User: A phenylalanine on a strand, flanked by serine and arginine, marks this site on a putative gamma-glutamylcyclotransferase from Flavobacteriaceae.

Target: MYIYNVTSNIEDRAHDTWLHWMKTVHIPEVLATGKFLGAKMTKVLAEEGTGHTYSVQYTVASKEILDSYYLEDAPKLRLEGQKLFADQLISFRTELEVVDEFFVHRNTATHHLFTYGTLQEKEVQLGVFSRVLGGYDDTLHGHRISDIKVAGLYPTLEPTQNPKDKIHGKVYVLTDDELKKADFYEGDAYERIEVGLRSGKKAWVYLAR

Starting 70-residue minibinder: MIKKIKKKFKRKDFATLMALGEAMNEFIDEVLRKYGDRVKTPIDPDFILDFFEGARKGEATIEIEVEEDE

Computed backbone of the complex, before any changes:
């Protein structure tokens, strides 16, 4: 596991434009190459110096994949930044090898989350959880997808009186922190309830408030 | 033995600030690839700050200490 780290210094007058472009265009295009597992963008909290400094850390599975990025994709992607910010931006690049990872030990509460919407998408999982989740199929009885959409677009479910009504979905195993991230992603329009699945497992599921 | 590998970069020799930065990155990468764990200069926040300030001031010297057998 490797990290491709790009530390960039952007001058004040270009900062807002560059930051927006990074978030909405450049980082998505780097990820769209399919070579990276995810990206984290951080602001360097510095007291002094010219401009603003940010770091973007791209996670990549191997050095071989990263080398292929340098050969196949980086020249084109760097030219796009050069067209927009040629005299305003300077970057420093480092390669990091993940030697180990350490976490604060918590009693691991294993949460099962039953999903029927966008949380099944790998791109969403990478954005929300910083990883692709392993999941398995399961079925929620006594419920149906509602005819009413959240914000006119997004699905919700409703209980029914008929045990033959069912929703097919996927179950993912989450940590406490990941469940909080899922709550943040679903936002105020959804609430979470605990349900029993056909498998006999208890799981969380999101539905419209 | 500690050897100092250094190269000077002047902003005027490059079409853009980004082009200067790319040349400076390429020099550092070349030294890191050649010497590996024999590189003794830490690539730390002060090194990165000097990199940015030198490039923006229009004159940067990149200096990397390496260990050689001799």
């Amino acid at each position: 596991m490797y990290i491709y780290n790009v530390t960039s210094n952007i001058e004040d007058r270009a900062h807002d434009t560059w930051l927006h472009w990074m978030k909405t265009v450049h980082i998505p295009e780097v990820l769209a190459t399919g070579k990276f597992l995810g990206a984290k963008m951080t602001k360097v909290l510095a007291e002094e110096g010219t401009g603003h400094t940010y770091s973007v850390q791209y996670t990549v599975a191997s050095k071989e994949i990263l080398d292929s990025y340098y050969l196949e994709d980086a020249p084109k992607l760097r030219l796009e930044g050069q067209k927009l910010f040629a005299d305003q931006l300077i970057s420093f690049r480092t390669e990091l090898e993940v030697v180990d990872e350490f976490f604060v030990h918590r009693n691991t509460a294993t949460h099962h989350l039953f999903t029927y919407g966008t949380l099944q998408e790998k791109e969403v999982q990478l954005g929300v959880f910083s990883r692709v989740l392993g999941g398995y199929d399961d079925t929620l009885h006594g419920h149906r997808i509602s005819d009413i959409k959240v914000a006119g677009l997004y699905p919700t479910l409703e209980p029914t009186q008929n045990p033959k009504d069912k929703i097919h979905g996927k179950v993912y195993v989450l940590t406490d922190d990941e469940l909080k991230k899922a709550d943040f992603y679903e936002g105020d329009a959804y609430e979470r309830i605990e349900v029993g699945l056909r498998s006999g497992k208890k799981a969380w599921v999101y539905l419209a408030r | 033995m500690i050897k100092k590998i250094k190269k000077k970069f002047k902003r005027k020799d490059f079409a853009t600030l980004m082009a200067l930065g790319e040349a400076m990155n390429e020099f550092i990468d070349e030294v890191l690839r050649k010497y590996g764990d024999r590189v003794k200069t830490p690539i730390d926040p002060d090194f990165i700050l000097d990199f940015f300030e030198g490039a923006r001031k229009g004159e940067a010297t990149i200096e990397i200490e390496v260990e050689e057998d001799e």

How do they meet?

Expert: Two binder helices gather around that residue, the target's F92, and reach its neighboring strand and the loop at A86 and D87. Every structure and binding effect here comes from computation, not experiment. Each design is compared with the reference, the best so far.

User: What's the binding verdict on N25T with F47Q?

Expert: Unfavorable: weaker predicted binding. In the binder's first helix, N25 hydrogen-bonds to the backbone of target S91 and R93, while threonine reaches only R93. In the second helix, glutamine gives up F47's contact with target F92. Either loss could be responsible.

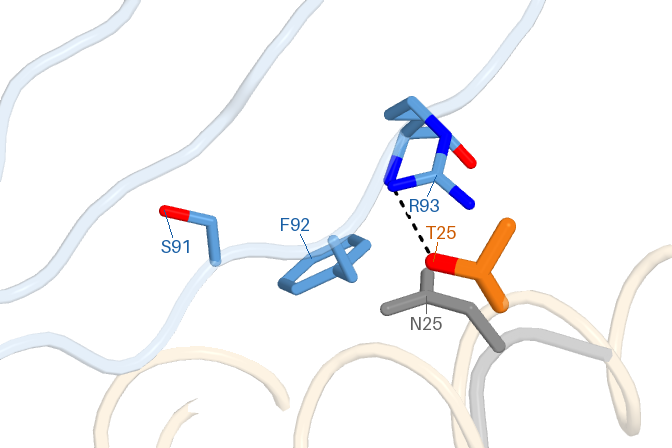
N25T beside target S91, F92 and R93, with the old side chain gray, the new one orange and target residues blue. Each close-up shows one of several predicted models, with close polar atoms joined by dashes; the text follows the consensus of the predictions, so the two can differ.

User: N25S with R56G: keep or toss, binding-wise?

Expert: Toss; predicted binding worsens greatly. R56, in the binder's second helix, hydrogen-bonds to target N9 and the backbone of N9 and Q88. Glycine has no side chain for that, and serine shortens position 25. This design cannot be placed reliably, so its contacts are unknown.

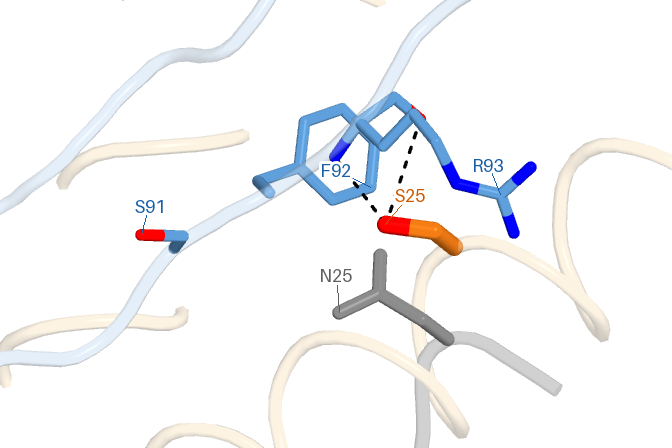
N25S near target S91, F92 and R93.

User: Hypothetically, would F52D make binding worse or better?

Expert: Far worse, by prediction, with no dependable placement. From the binder's second helix, F52 lies across two target strands, touching T7 to N9 and I90 to F92. Aspartate probably fails to cover that patch and brings a charge that is costly to bury.

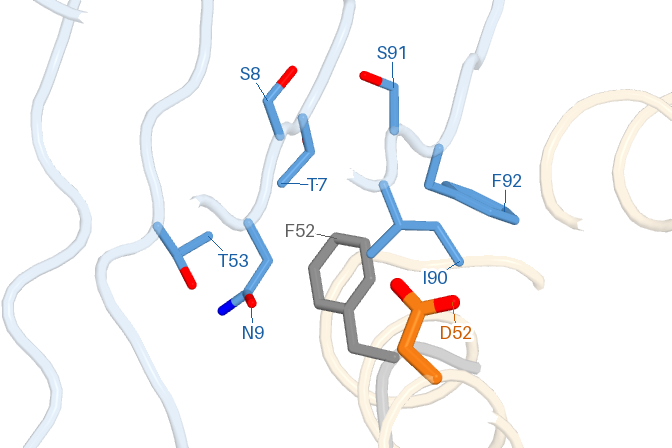
F52D overlaid on the reference pose, with target T7 to N9 and I90 to F92.

User: Do I28G, A55S and R56E together impair binding?

Expert: Yes, predicted binding is severely impaired, and the bound arrangement is uncertain. In the reference, binder I28 touches target F92, and binder A55 grazes target I90. Removing a hydrophobic side chain and replacing arginine's hydrogen-bond donors with an acid could both hurt.

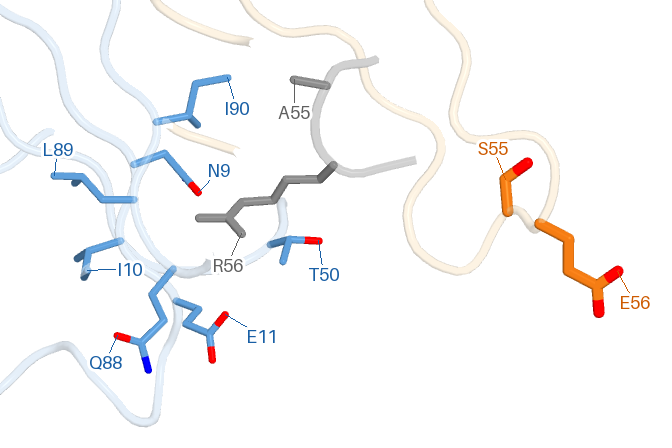
R56E and A55S overlaid on the reference pose, near target N9, E11, Q88 and I90.

User: Assuming the F52N design were built, would it beat the reference?

Expert: Probably not; it is predicted to fall far short. Asparagine still touches target I90 and F92 but loses T7, S8, N9 and S91. Since a neutral replacement also fares badly, the ring's broad nonpolar surface is probably what matters.

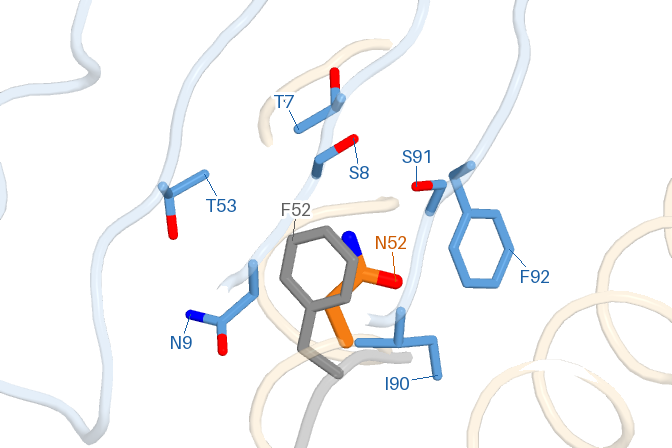
F52N against target T7 to N9 and I90 to F92.

User: What's the binding verdict on M18Q?

Expert: Unfavorable: weaker computed binding. M18, in the binder's first helix, nestles among target G81, Q82, A86 and L89. Glutamine keeps the backbone bond to A86 and adds a hydrogen bond to Q82's backbone, but loses G81 and L89. Nonpolar packing seems worth more here.

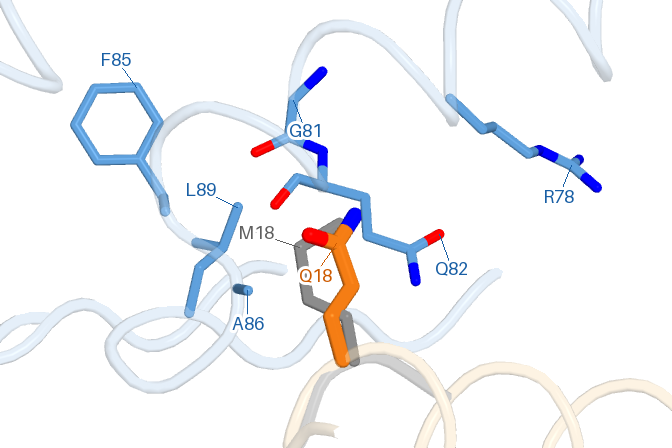
M18Q among target G81, Q82, A86 and L89.

User: L17H: keep or toss?

Expert: Toss; modelled binding worsens. Like leucine, histidine at this first-helix position touches target D87 and I90. It adds a hydrogen bond to D87, but the binder loses a backbone bond to target A86, a salt bridge to R93 and a hydrogen bond to S91. The polar ring may unsettle the helix's fit.

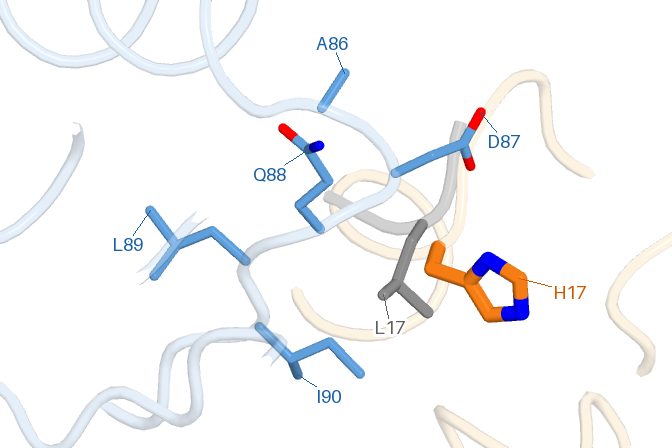
L17H beside target A86, D87 and I90.

User: Would F47L with F51Y make binding worse or better?

Expert: Neither, as predicted. In the binder's second helix, position 47 lets go of target F92, while tyrosine at 51 keeps F92 but loses I90. New packing by binder L17 and N25 may compensate, and F47 looks dispensable here. The reference stays.

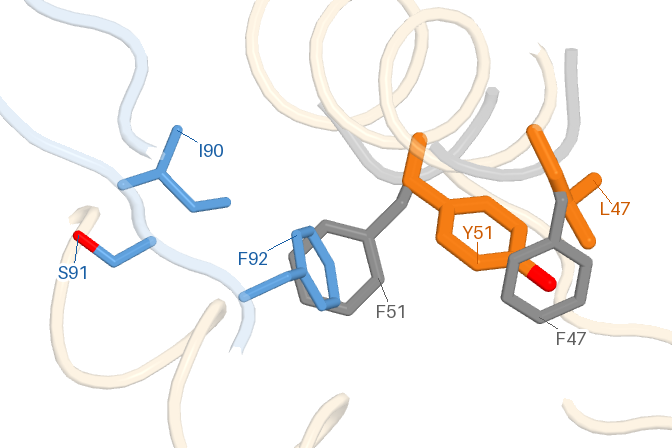
F51Y and F47L near target I90, S91 and F92.

User: Does T61V impair binding?

Expert: No; predicted binding is left intact. Neither side chain at this binder strand position has a lasting target contact, and T61 stays.

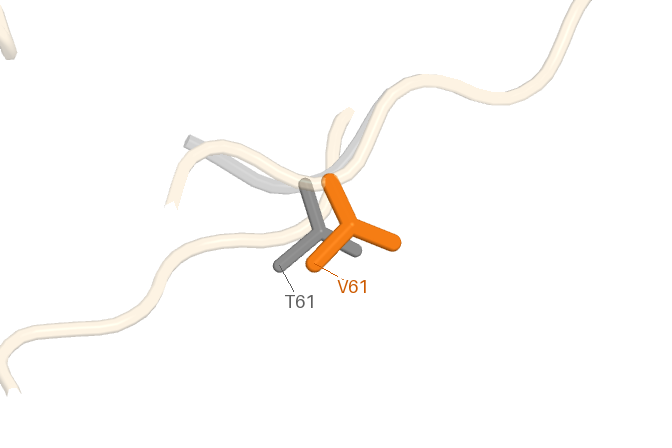
T61V, with no target residue close enough to draw.

User: Would a design with I48E, F51I and F52A beat the reference?

Expert: Probably not; its computed binding falls far short, with no trustworthy pose. All three original side chains meet target F92 from the binder's second helix. Losing F52's ring could be enough, though a charge at 48 may add to the cost.

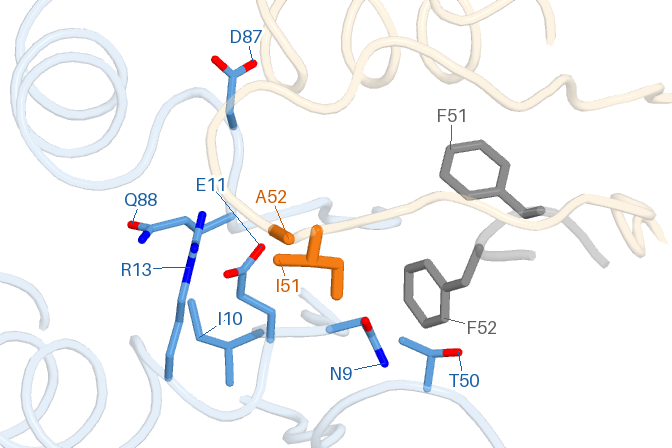
F52A and F51I overlaid on the reference pose, with target N9, E11, D87 and Q88.

User: What's the binding verdict on L17A?

Expert: Indifferent: no real predicted change, so L17 stays. Alanine still touches target D87 and I90 and keeps the backbone bond to A86, though not the one to D87. Bulk seems unnecessary here.

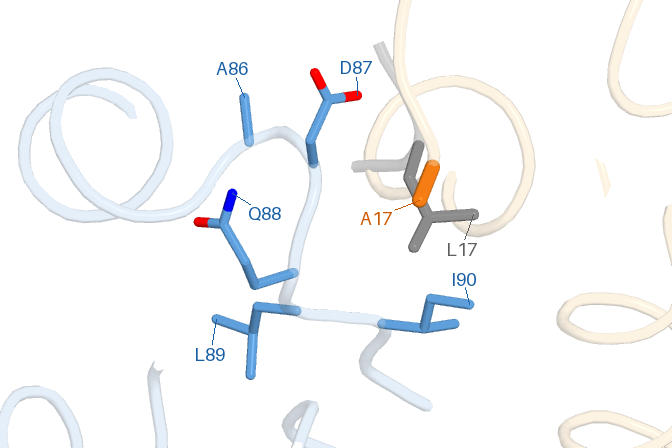
L17A beside target A86, D87 and I90.

User: T16S with P45L: keep or toss?

Expert: Keep; predicted binding improves, making this the reference. Serine in the binder's loop touches target A86 just as threonine does. In the second helix, leucine reaches target V44, whereas proline has no stable contact. That added hydrophobic contact is a plausible cause, but neither substitution is tested alone.

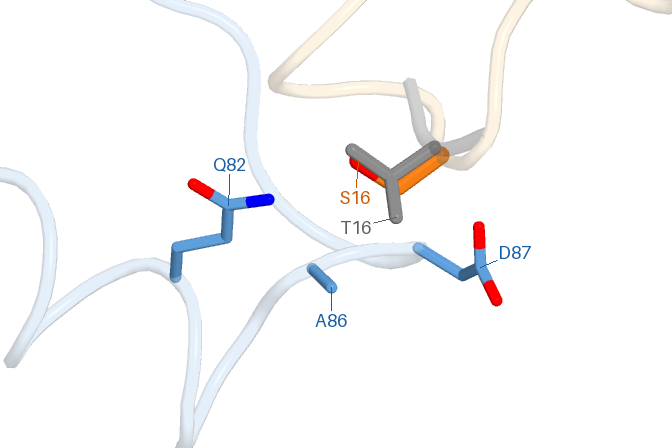
T16S near target Q82, A86 and D87.

User: Hypothetically, would M24G make binding worse or better?

Expert: Better, by prediction, and it joins the reference. Methionine at this first-helix position has no persistent target contact, and glycine only brushes target F92. Elsewhere, binder D29 gains a salt bridge to target R93 and binder L49 meets target T53, while some other contacts lapse. The helices may settle differently, but the local contacts don't explain the gain.

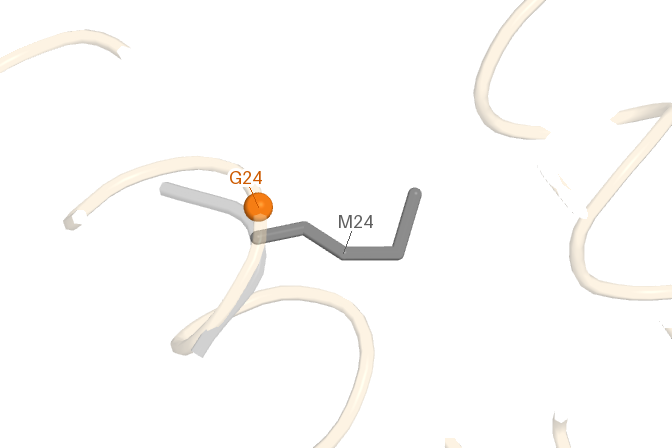
M24G, with no target residue near enough to show.

User: Do L17I, N25Q and I28V together impair binding?

Expert: No, they improve predicted binding, and all three first-helix substitutions carry forward. Isoleucine keeps touching target D87 and I90 but loses L89 and its backbone hydrogen bonds. Glutamine retains the packing against target F92 and R93 and the bond to R93's backbone, and valine still meets F92. Binder R56 gains a salt bridge to target E11 as bridges from binder R11 and D29 disappear. No single cause stands out.

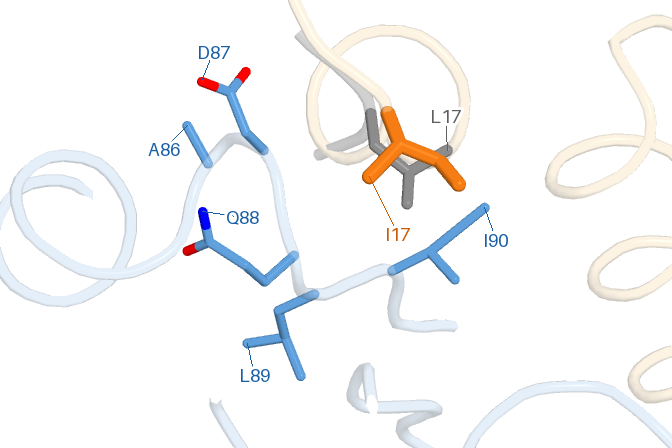
L17I beside target D87, L89 and I90.

User: If built, would a design with I48A, L49R and F51I beat the reference?

Expert: Probably not; it is expected to fall short. Along the binder's second helix, position 48 loses target T7 and position 51 loses target I90, though both keep F92. Arginine at 49 leaves target T53 and only skims A46, E47 and E48. Thinner hydrophobic coverage is the likely cost.

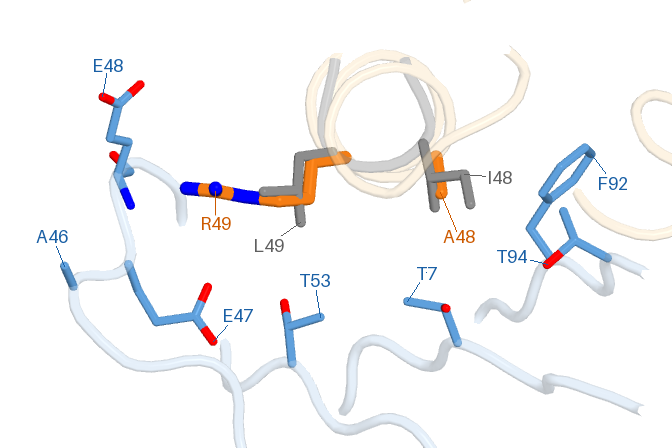
I48A and L49R near target T7, E47, T53 and F92.

User: What's the binding verdict on I17M, F52S and A55V?

Expert: Unfavorable: much weaker predicted binding, with no reliable pose. Serine removes the ring spanning the target's strands, echoing the other F52 substitutions, although the two changes near target I90 may contribute.

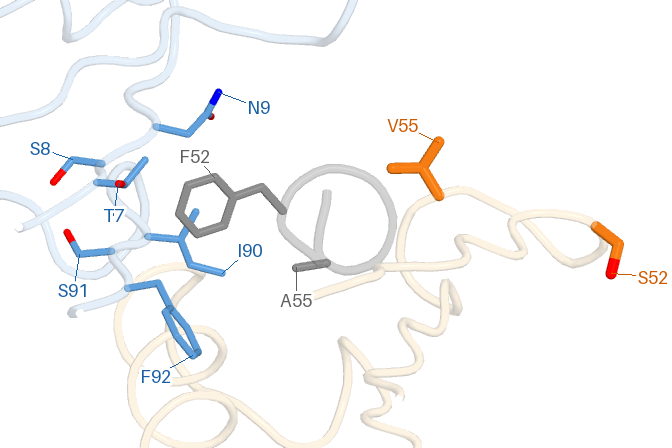
F52S and A55V overlaid on the reference pose, with target T7 to N9 and I90 to F92.

User: Which design ranks highest, and what does this target want?

Expert: The design carrying T16S, L17I, M24G, N25Q, I28V and P45L, which is predicted to bind far better than the start, through a confidently modelled interface.

Its sequence: MIKKIKKKFKRKDFASIMALGEAGQEFVDEVLRKYGDRVKTPIDLDFILDFFEGARKGEATIEIEVEEDE

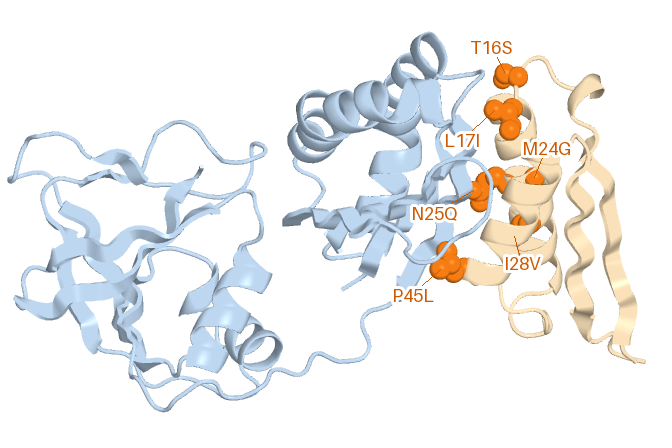
The whole final complex, with the target pale blue, the binder pale orange and side chains that differ from the start as orange spheres.

Above all, the predictions favor phenylalanine at binder position 52, spanning the target's strands. Around it they favor hydrophobic side chains at 28, 43, 48 and 51 against target F92, with leucines at 45 and 49 reaching target V44 and T53. In the binder's first helix, they prefer a nonpolar residue at 17, methionine at 18 and glycine at 24. The favored polar contacts come from binder E22 and an amide at 25, both meeting target R93, and from binder R56, meeting target N9, E11 and Q88.

They disfavor small or polar replacements for binder F52, histidine at 17 and glutamine at 18, along with combinations that remove R56 or thin the second helix's hydrophobic face.